# Nanobody variants against transcriptional activator HlyU

Target, HlyU: MSFLKRLFGGGSSEAPAAKTTASDPVDYKGFSIQATPFQEGGQYQTCGVIRKEIGGETKEYRFIRADRFTSVDDATDITLRKAKQLVDEQGERLFQ

Starting nanobody (numbered sequentially along the chain): EVQLVESGGGLVQPGGSLTLSCAASGSSISGLFLAWYRQAPGKKRELVAGIDVVGIPDYMDSVKGRFTISRDNAKNSVYLQMNSLRAEDTAVYYCAAIRIRPSGNIAYWGQGTLVTVSS

All structures and binding outcomes here were computed, with no measurements behind them.

## Step 1: phenylalanine 33 to tyrosine, valine 54 to leucine

In the binder, Phe33 of CDR1 rested on target Ile64, while Val54 of CDR2 grazed target Tyr61, Arg93 and Leu94. Changing them to tyrosine and leucine left predicted binding about as it was, so the starting design remained the current lead. Tyr33 kept its contact and Leu54 settled against Tyr61 and Leu94. However, the pose shifted, costing binder Glu46 its salt bridge to target Arg68 and binder Asp52 its packing on Tyr61.

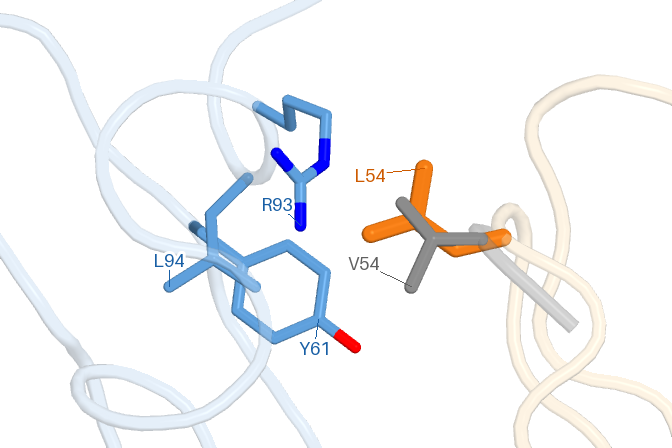
Valine 54 to leucine, with the old side chain gray, the new one orange, and target Tyr61, Arg93 and Leu94 blue. Throughout, dashed lines are the polar contacts of just the one model drawn; the text counts only contacts that most of the models share.

## Step 2: tyrosine 59 to isoleucine

Tyr59 of CDR2 only brushed target Ala66. The isoleucine variant was expected to bind more weakly than the current lead. It could not be placed reliably, and so faint a contact did not explain the loss.

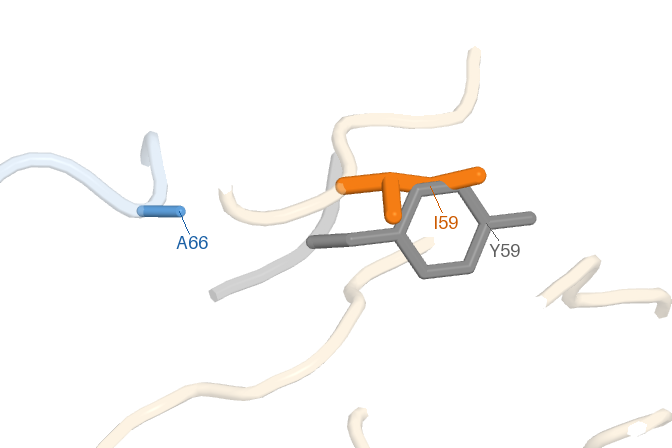
Tyrosine 59 to isoleucine beside target Ala66.

## Step 3: aspartate 52 to asparagine, isoleucine 100 to leucine, proline 102 to alanine

Binder Asp52 packed against and hydrogen-bonded to target Tyr61. In CDR3, Ile100 lay across target Arg62, Phe63 and Ile64, and Pro102 against Arg62. Together, the three changes disfavored predicted binding. The pose became uncertain, and no single change could be blamed.

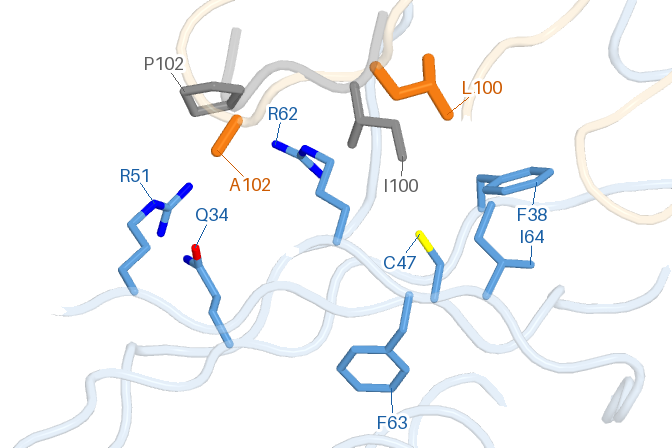
Isoleucine 100 to leucine and proline 102 to alanine near target Arg62, Phe63 and Ile64.

## Step 4: valine 54 to leucine, aspartate 58 to glutamine

Leucine again replaced the loosely seated Val54, while glutamine replaced binder Asp58, which leaned on target Arg65 and hydrogen-bonded to the Ala66 backbone. The pair decreased computed affinity and gave no dependable pose. Since step 1 had tolerated Leu54, the longer, uncharged Gln58 was the likelier cause.

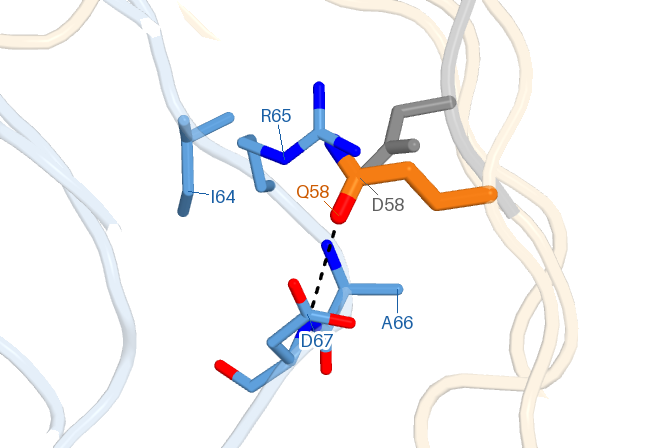
Aspartate 58 to glutamine near target Arg65 and Ala66.

## Step 5: valine 54 to leucine

Binder Val54, at the fringe of target Tyr61, Arg93 and Leu94, was now changed alone. Leucine strengthened predicted binding, and this variant became the current lead. In a shifted pose it packed against Tyr61 and Leu94, probably because its extra carbon reached that hydrophobic surface. This suggested that Tyr33 had cancelled the benefit in step 1.

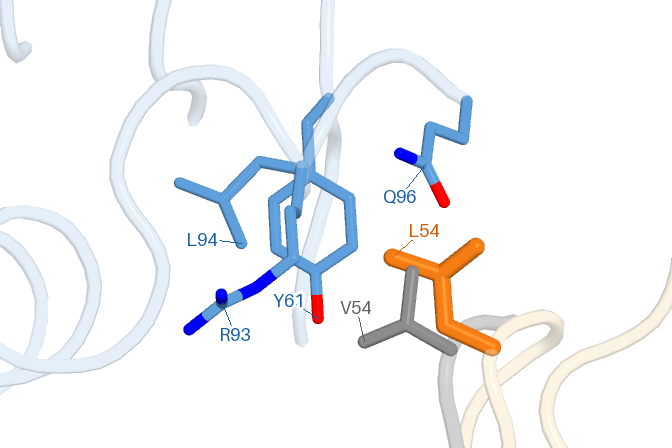
Valine 54 to leucine near target Tyr61, Arg93 and Leu94.

## Step 6: isoleucine 56 to lysine, isoleucine 106 to glutamate

Binder Ile56 sat against target Leu86 and Gln90, and binder Ile106 against target Glu14. The variant with lysine and glutamate was expected to bind far more weakly than the current lead. No reliable pose emerged. A charge beside Leu86 or repulsion from Glu14 could each have contributed.

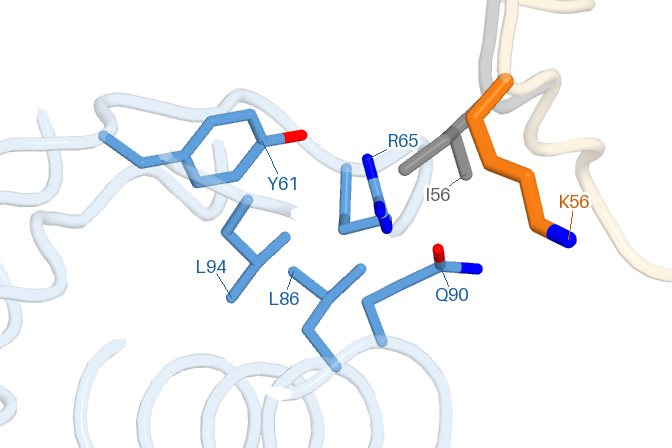
Isoleucine 56 to lysine, laid onto the earlier design's pose, near target Leu86 and Gln90.

## Step 7: proline 102 to aspartate, glycine 104 to leucine

In CDR3, Pro102 touched target Arg62, and Gly104 had no consistent partner. Aspartate and leucine there favored predicted binding and were carried forward.

Asp102 formed salt bridges with target Arg51 and Arg62 and a backbone hydrogen bond to target Thr20, while Leu104 covered target Ala17, Ala18 and Lys19. As the pose moved, binder Arg101 and Ser103 gained backbone hydrogen bonds to Arg62 and Thr20, respectively. Binder Leu47 met target Gln45, and binder Ile56 left target Leu86. Closer engagement of CDR3 probably explained the gain, though neither change was tested alone.

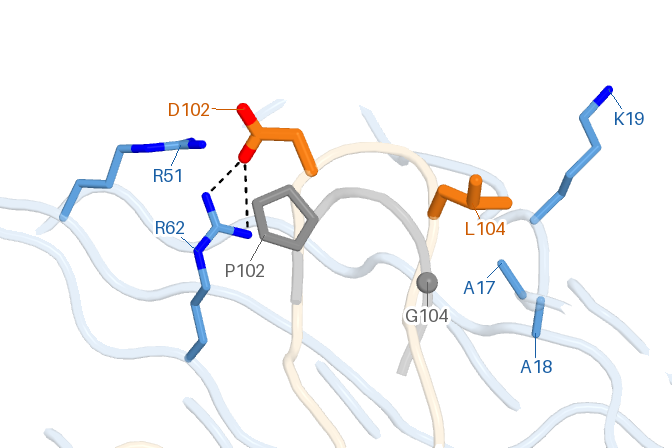
Proline 102 to aspartate and glycine 104 to leucine near target Ala17, Ala18, Lys19, Arg51 and Arg62.

## Step 8: arginine 101 to glycine

Binder Arg101 hydrogen-bonded to target Arg62 through its backbone. The change to glycine increased modelled affinity and was kept. The same bond remained, so the contacts offered no explanation. Glycine may have eased the loop's geometry or removed an unfavorable charge near the target's arginines.

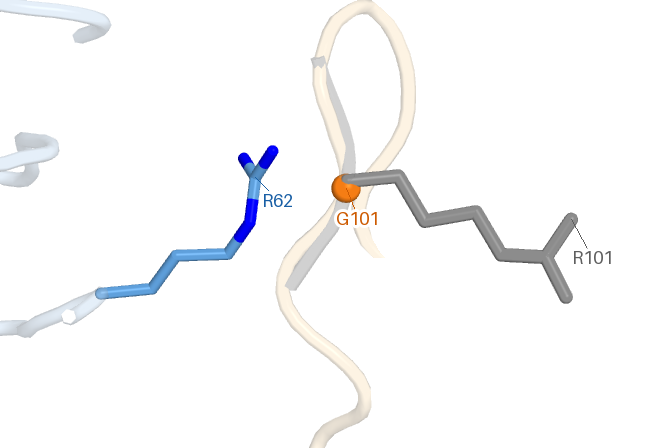
Arginine 101 to glycine beside target Arg62.

## Step 9: leucine 54 to isoleucine, aspartate 102 to threonine, alanine 107 to phenylalanine

Binder Leu54 rested on target Tyr61 and Leu94. In CDR3, Asp102 paired with target Arg51 and Arg62 but lay near the like-charged Glu60, and Ala107 shared a backbone hydrogen bond with target Pro16. The three changes strengthened predicted binding and entered the current lead.

Ile54 kept the same partners, and the backbone bonds at 102 and 107 survived. Thr102 traded the salt bridges for a hydrogen bond to Arg62, and Phe107 reached target Phe38. Aromatic packing and relief of repulsion were both plausible reasons.

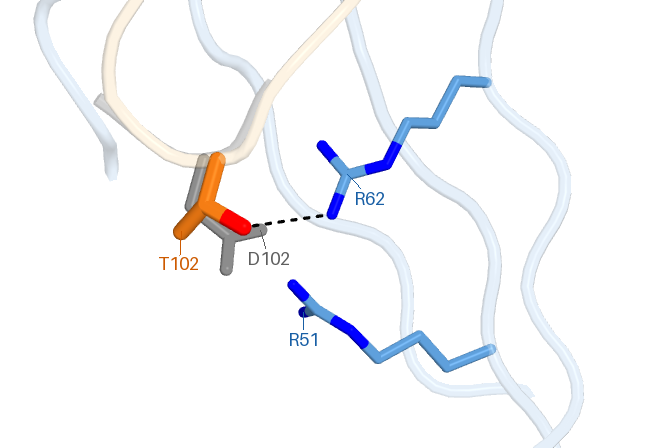
Aspartate 102 to threonine near target Arg51 and Arg62.

## Step 10: tyrosine 59 to leucine

Binder Tyr59 still made only glancing contact with target Ala66. The leucine variant was expected to bind on par with the current lead and was not adopted. Its contact was equally faint. Unbranched at the beta carbon, leucine may have suited this site better than isoleucine, although step 2 had a different background.

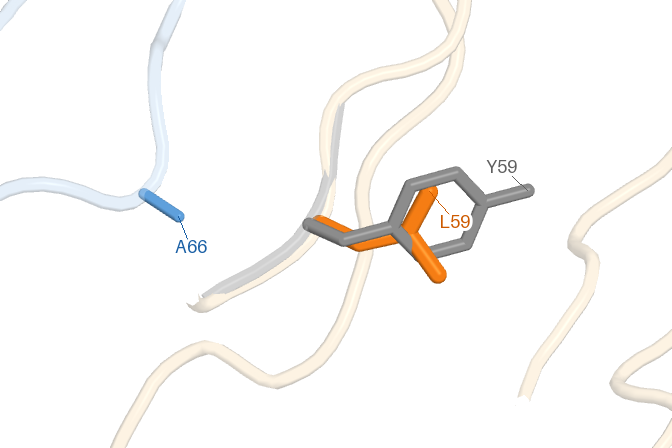
Tyrosine 59 to leucine beside target Ala66.

## Step 11: threonine 102 to tryptophan, isoleucine 106 to tyrosine

Binder Thr102 hydrogen-bonded to target Thr20 and Arg62, while binder Ile106 skimmed target Pro16. The two aromatic replacements strongly disfavored predicted binding. Trp102 kept the backbone bond to Thr20 and pressed against target Arg51 and Arg62, but lost the hydrogen bond to Arg62. Tyr106 met target Ala17, and binder Asn105 met target Phe38. The lost bond or the added bulk may have outweighed this new packing.

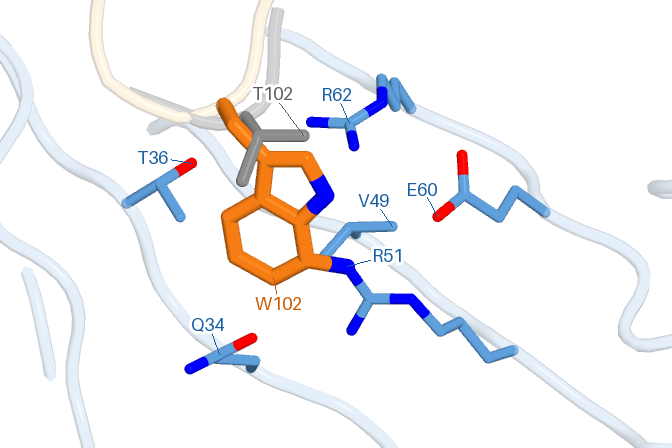
Threonine 102 to tryptophan near target Arg51, Glu60 and Arg62.

## Step 12: serine 103 to threonine, leucine 104 to threonine

Binder Ser103 held target Thr20 through backbone hydrogen bonds, and binder Leu104 lay on target Ala17 and Lys19. Threonine at both positions did not appreciably alter computed affinity, so the current lead stood. Thr103 preserved the bonds, while Thr104 retained only Lys19. Backbone pairing seemed to matter more here than side-chain coverage.

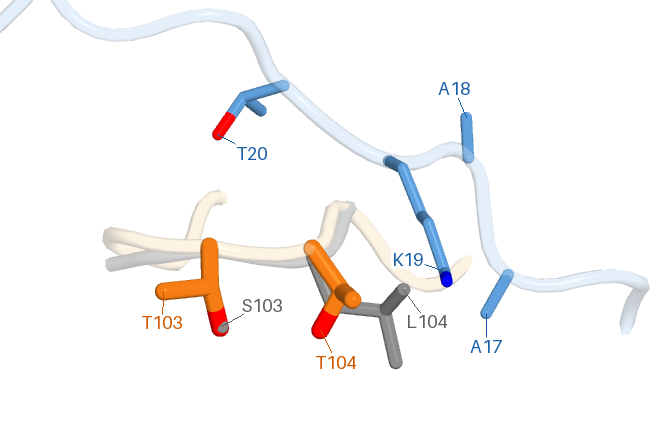
Serine 103 to threonine and leucine 104 to threonine along target Ala17 through Thr20.

## Step 13: isoleucine 100 to valine

Binder Ile100 spanned target Arg62, Phe63 and Ile64. Shortening it to valine left predicted binding about the same, and the change was not kept. Val100 lost Phe63 but still packed against the other two and made a backbone hydrogen bond to Arg62. A smaller hydrophobic residue apparently sufficed.

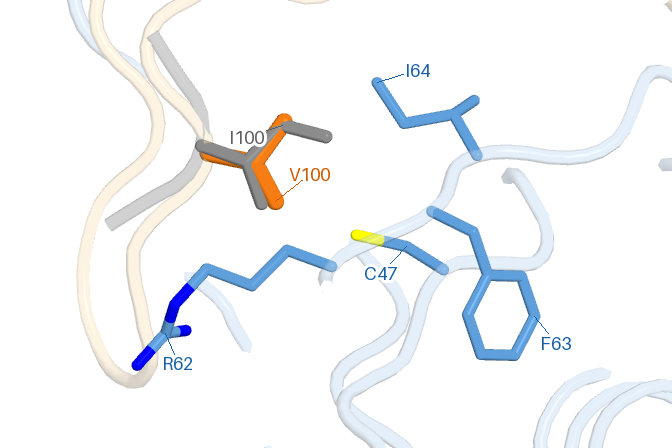
Isoleucine 100 to valine near target Arg62, Phe63 and Ile64.

## Step 14: phenylalanine 33 to tyrosine, isoleucine 100 to asparagine

Binder Phe33 and Ile100 both covered target Ile64. The variant with tyrosine and asparagine was expected to bind far more weakly than the current lead. Tyr33 added a hydrogen bond to the Ile64 backbone, and binder Asn105 and Trp109 reached target Phe38 and Pro16, respectively, but Asn100 lost target Phe63. Burying polar groups around Ile64 probably cost more than these contacts returned.

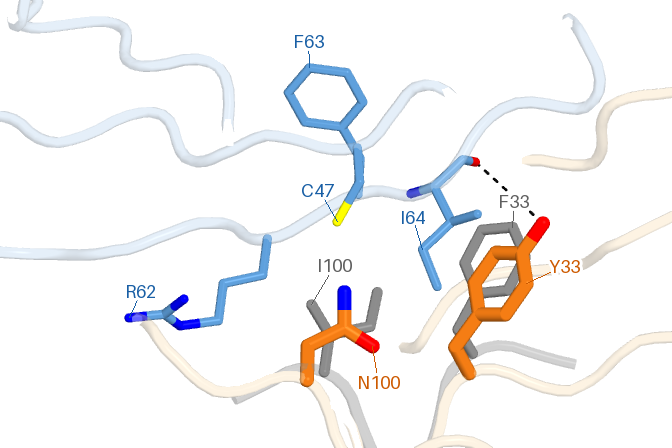
Phenylalanine 33 to tyrosine and isoleucine 100 to asparagine near target Arg62, Phe63 and Ile64.

## Step 15: isoleucine 106 to tyrosine

Binder Ile106, in marginal contact with target Pro16, was changed alone. Tyrosine was predicted to be roughly binding-neutral and was not carried forward. It again lay against target Ala17. This tolerance pointed to Trp102 as the main liability in step 11.

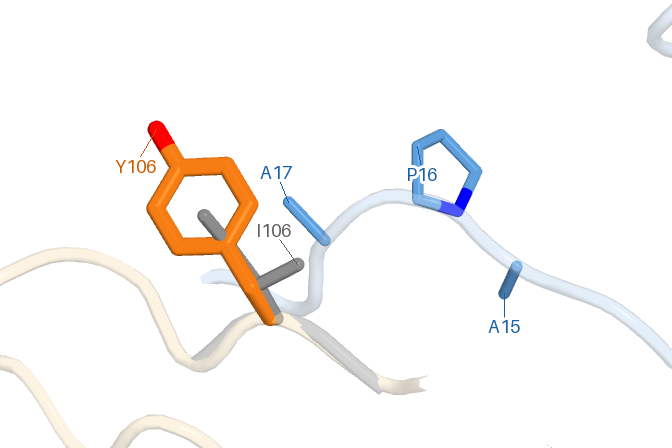
Isoleucine 106 to tyrosine near target Ala15, Pro16 and Ala17.

## Step 16: phenylalanine 33 to tryptophan, isoleucine 100 to valine, serine 103 to isoleucine

Binder Phe33 and Ile100 shared target Ile64, while binder Ser103 paired with target Thr20. The three changes sharply decreased modelled affinity. Those contacts persisted, binder Asn105 gained target Phe38, and binder Asp61 no longer sat close to target Asp67, none of which explained the loss. With Val100 tolerated alone and Ile103 retaining its backbone bonds, the bulky Trp33 was a plausible but unproven cause.

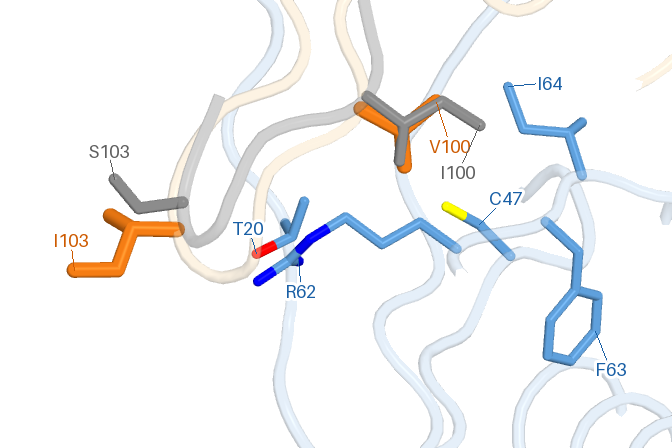
Isoleucine 100 to valine and serine 103 to isoleucine near target Thr20, Arg62 and Ile64.

## Step 17: phenylalanine 33 to leucine

Binder Phe33 set its ring against target Ile64. Replacing it with leucine greatly weakened predicted binding. Leu33 touched both target Phe63 and Ile64, and binder Asn105 reached target Phe38, so no missing contact accounted for the drop. The flat ring presumably supplied a fit that leucine could not.

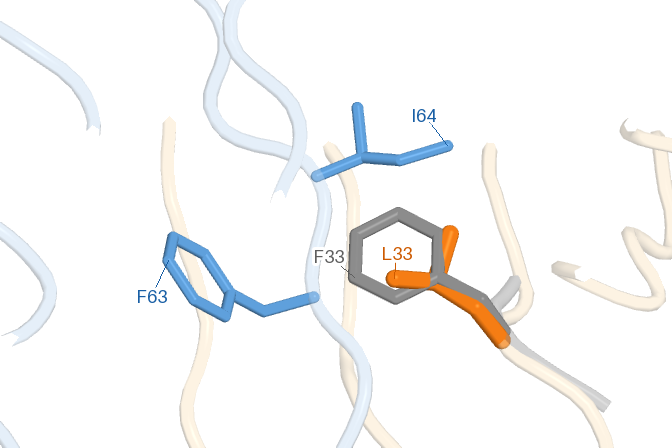
Phenylalanine 33 to leucine near target Phe63 and Ile64.

## The final design

The step 9 variant was the best overall, with far better predicted binding than the start. It differed from the start in carrying Ile54, Gly101, Thr102, Leu104 and Phe107.

Final nanobody: EVQLVESGGGLVQPGGSLTLSCAASGSSISGLFLAWYRQAPGKKRELVAGIDVIGIPDYMDSVKGRFTISRDNAKNSVYLQMNSLRAEDTAVYYCAAIRIGTSLNIFYWGQGTLVTVSS

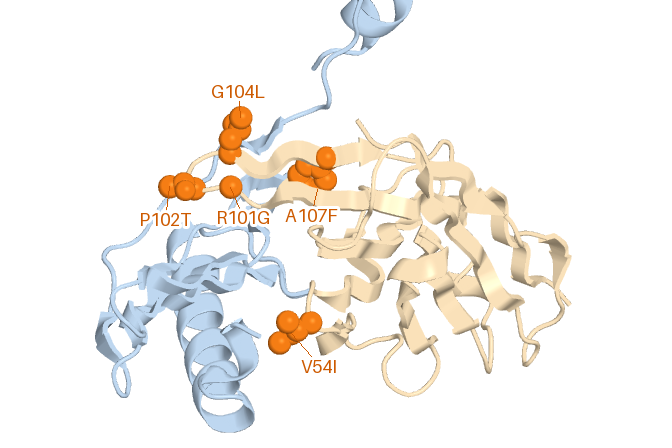
The final complex, with the target pale blue, the binder pale orange and side chains that differ from the start as orange spheres.

## What HlyU wanted from a binder

The predictions favored hydrophobic cover over target Arg62 through Ile64, supplied by binder Phe33, Ile98 and either isoleucine or valine at 100. In CDR2, they favored leucine or isoleucine at 54 against target Tyr61 and Leu94. Binder Asp52, Ile56 and Asp58 appeared worth keeping, although each was changed only in combination. Framework Arg45 and Glu46 provided salt bridges to target Glu40 and Arg68.

The preferred CDR3 paired its backbone with target Pro16, Ala18 and Thr20. It had glycine at 101, a small polar residue at 102 beside target Arg62, and phenylalanine at 107 against target Phe38. Binder positions 103, 104 and 106 allowed some variation.

The predictions argued against replacing Phe33 and against isoleucine at 59. Less directly, they disfavored a polar residue at 100, tryptophan at 102, and lysine at 56 combined with glutamate at 106.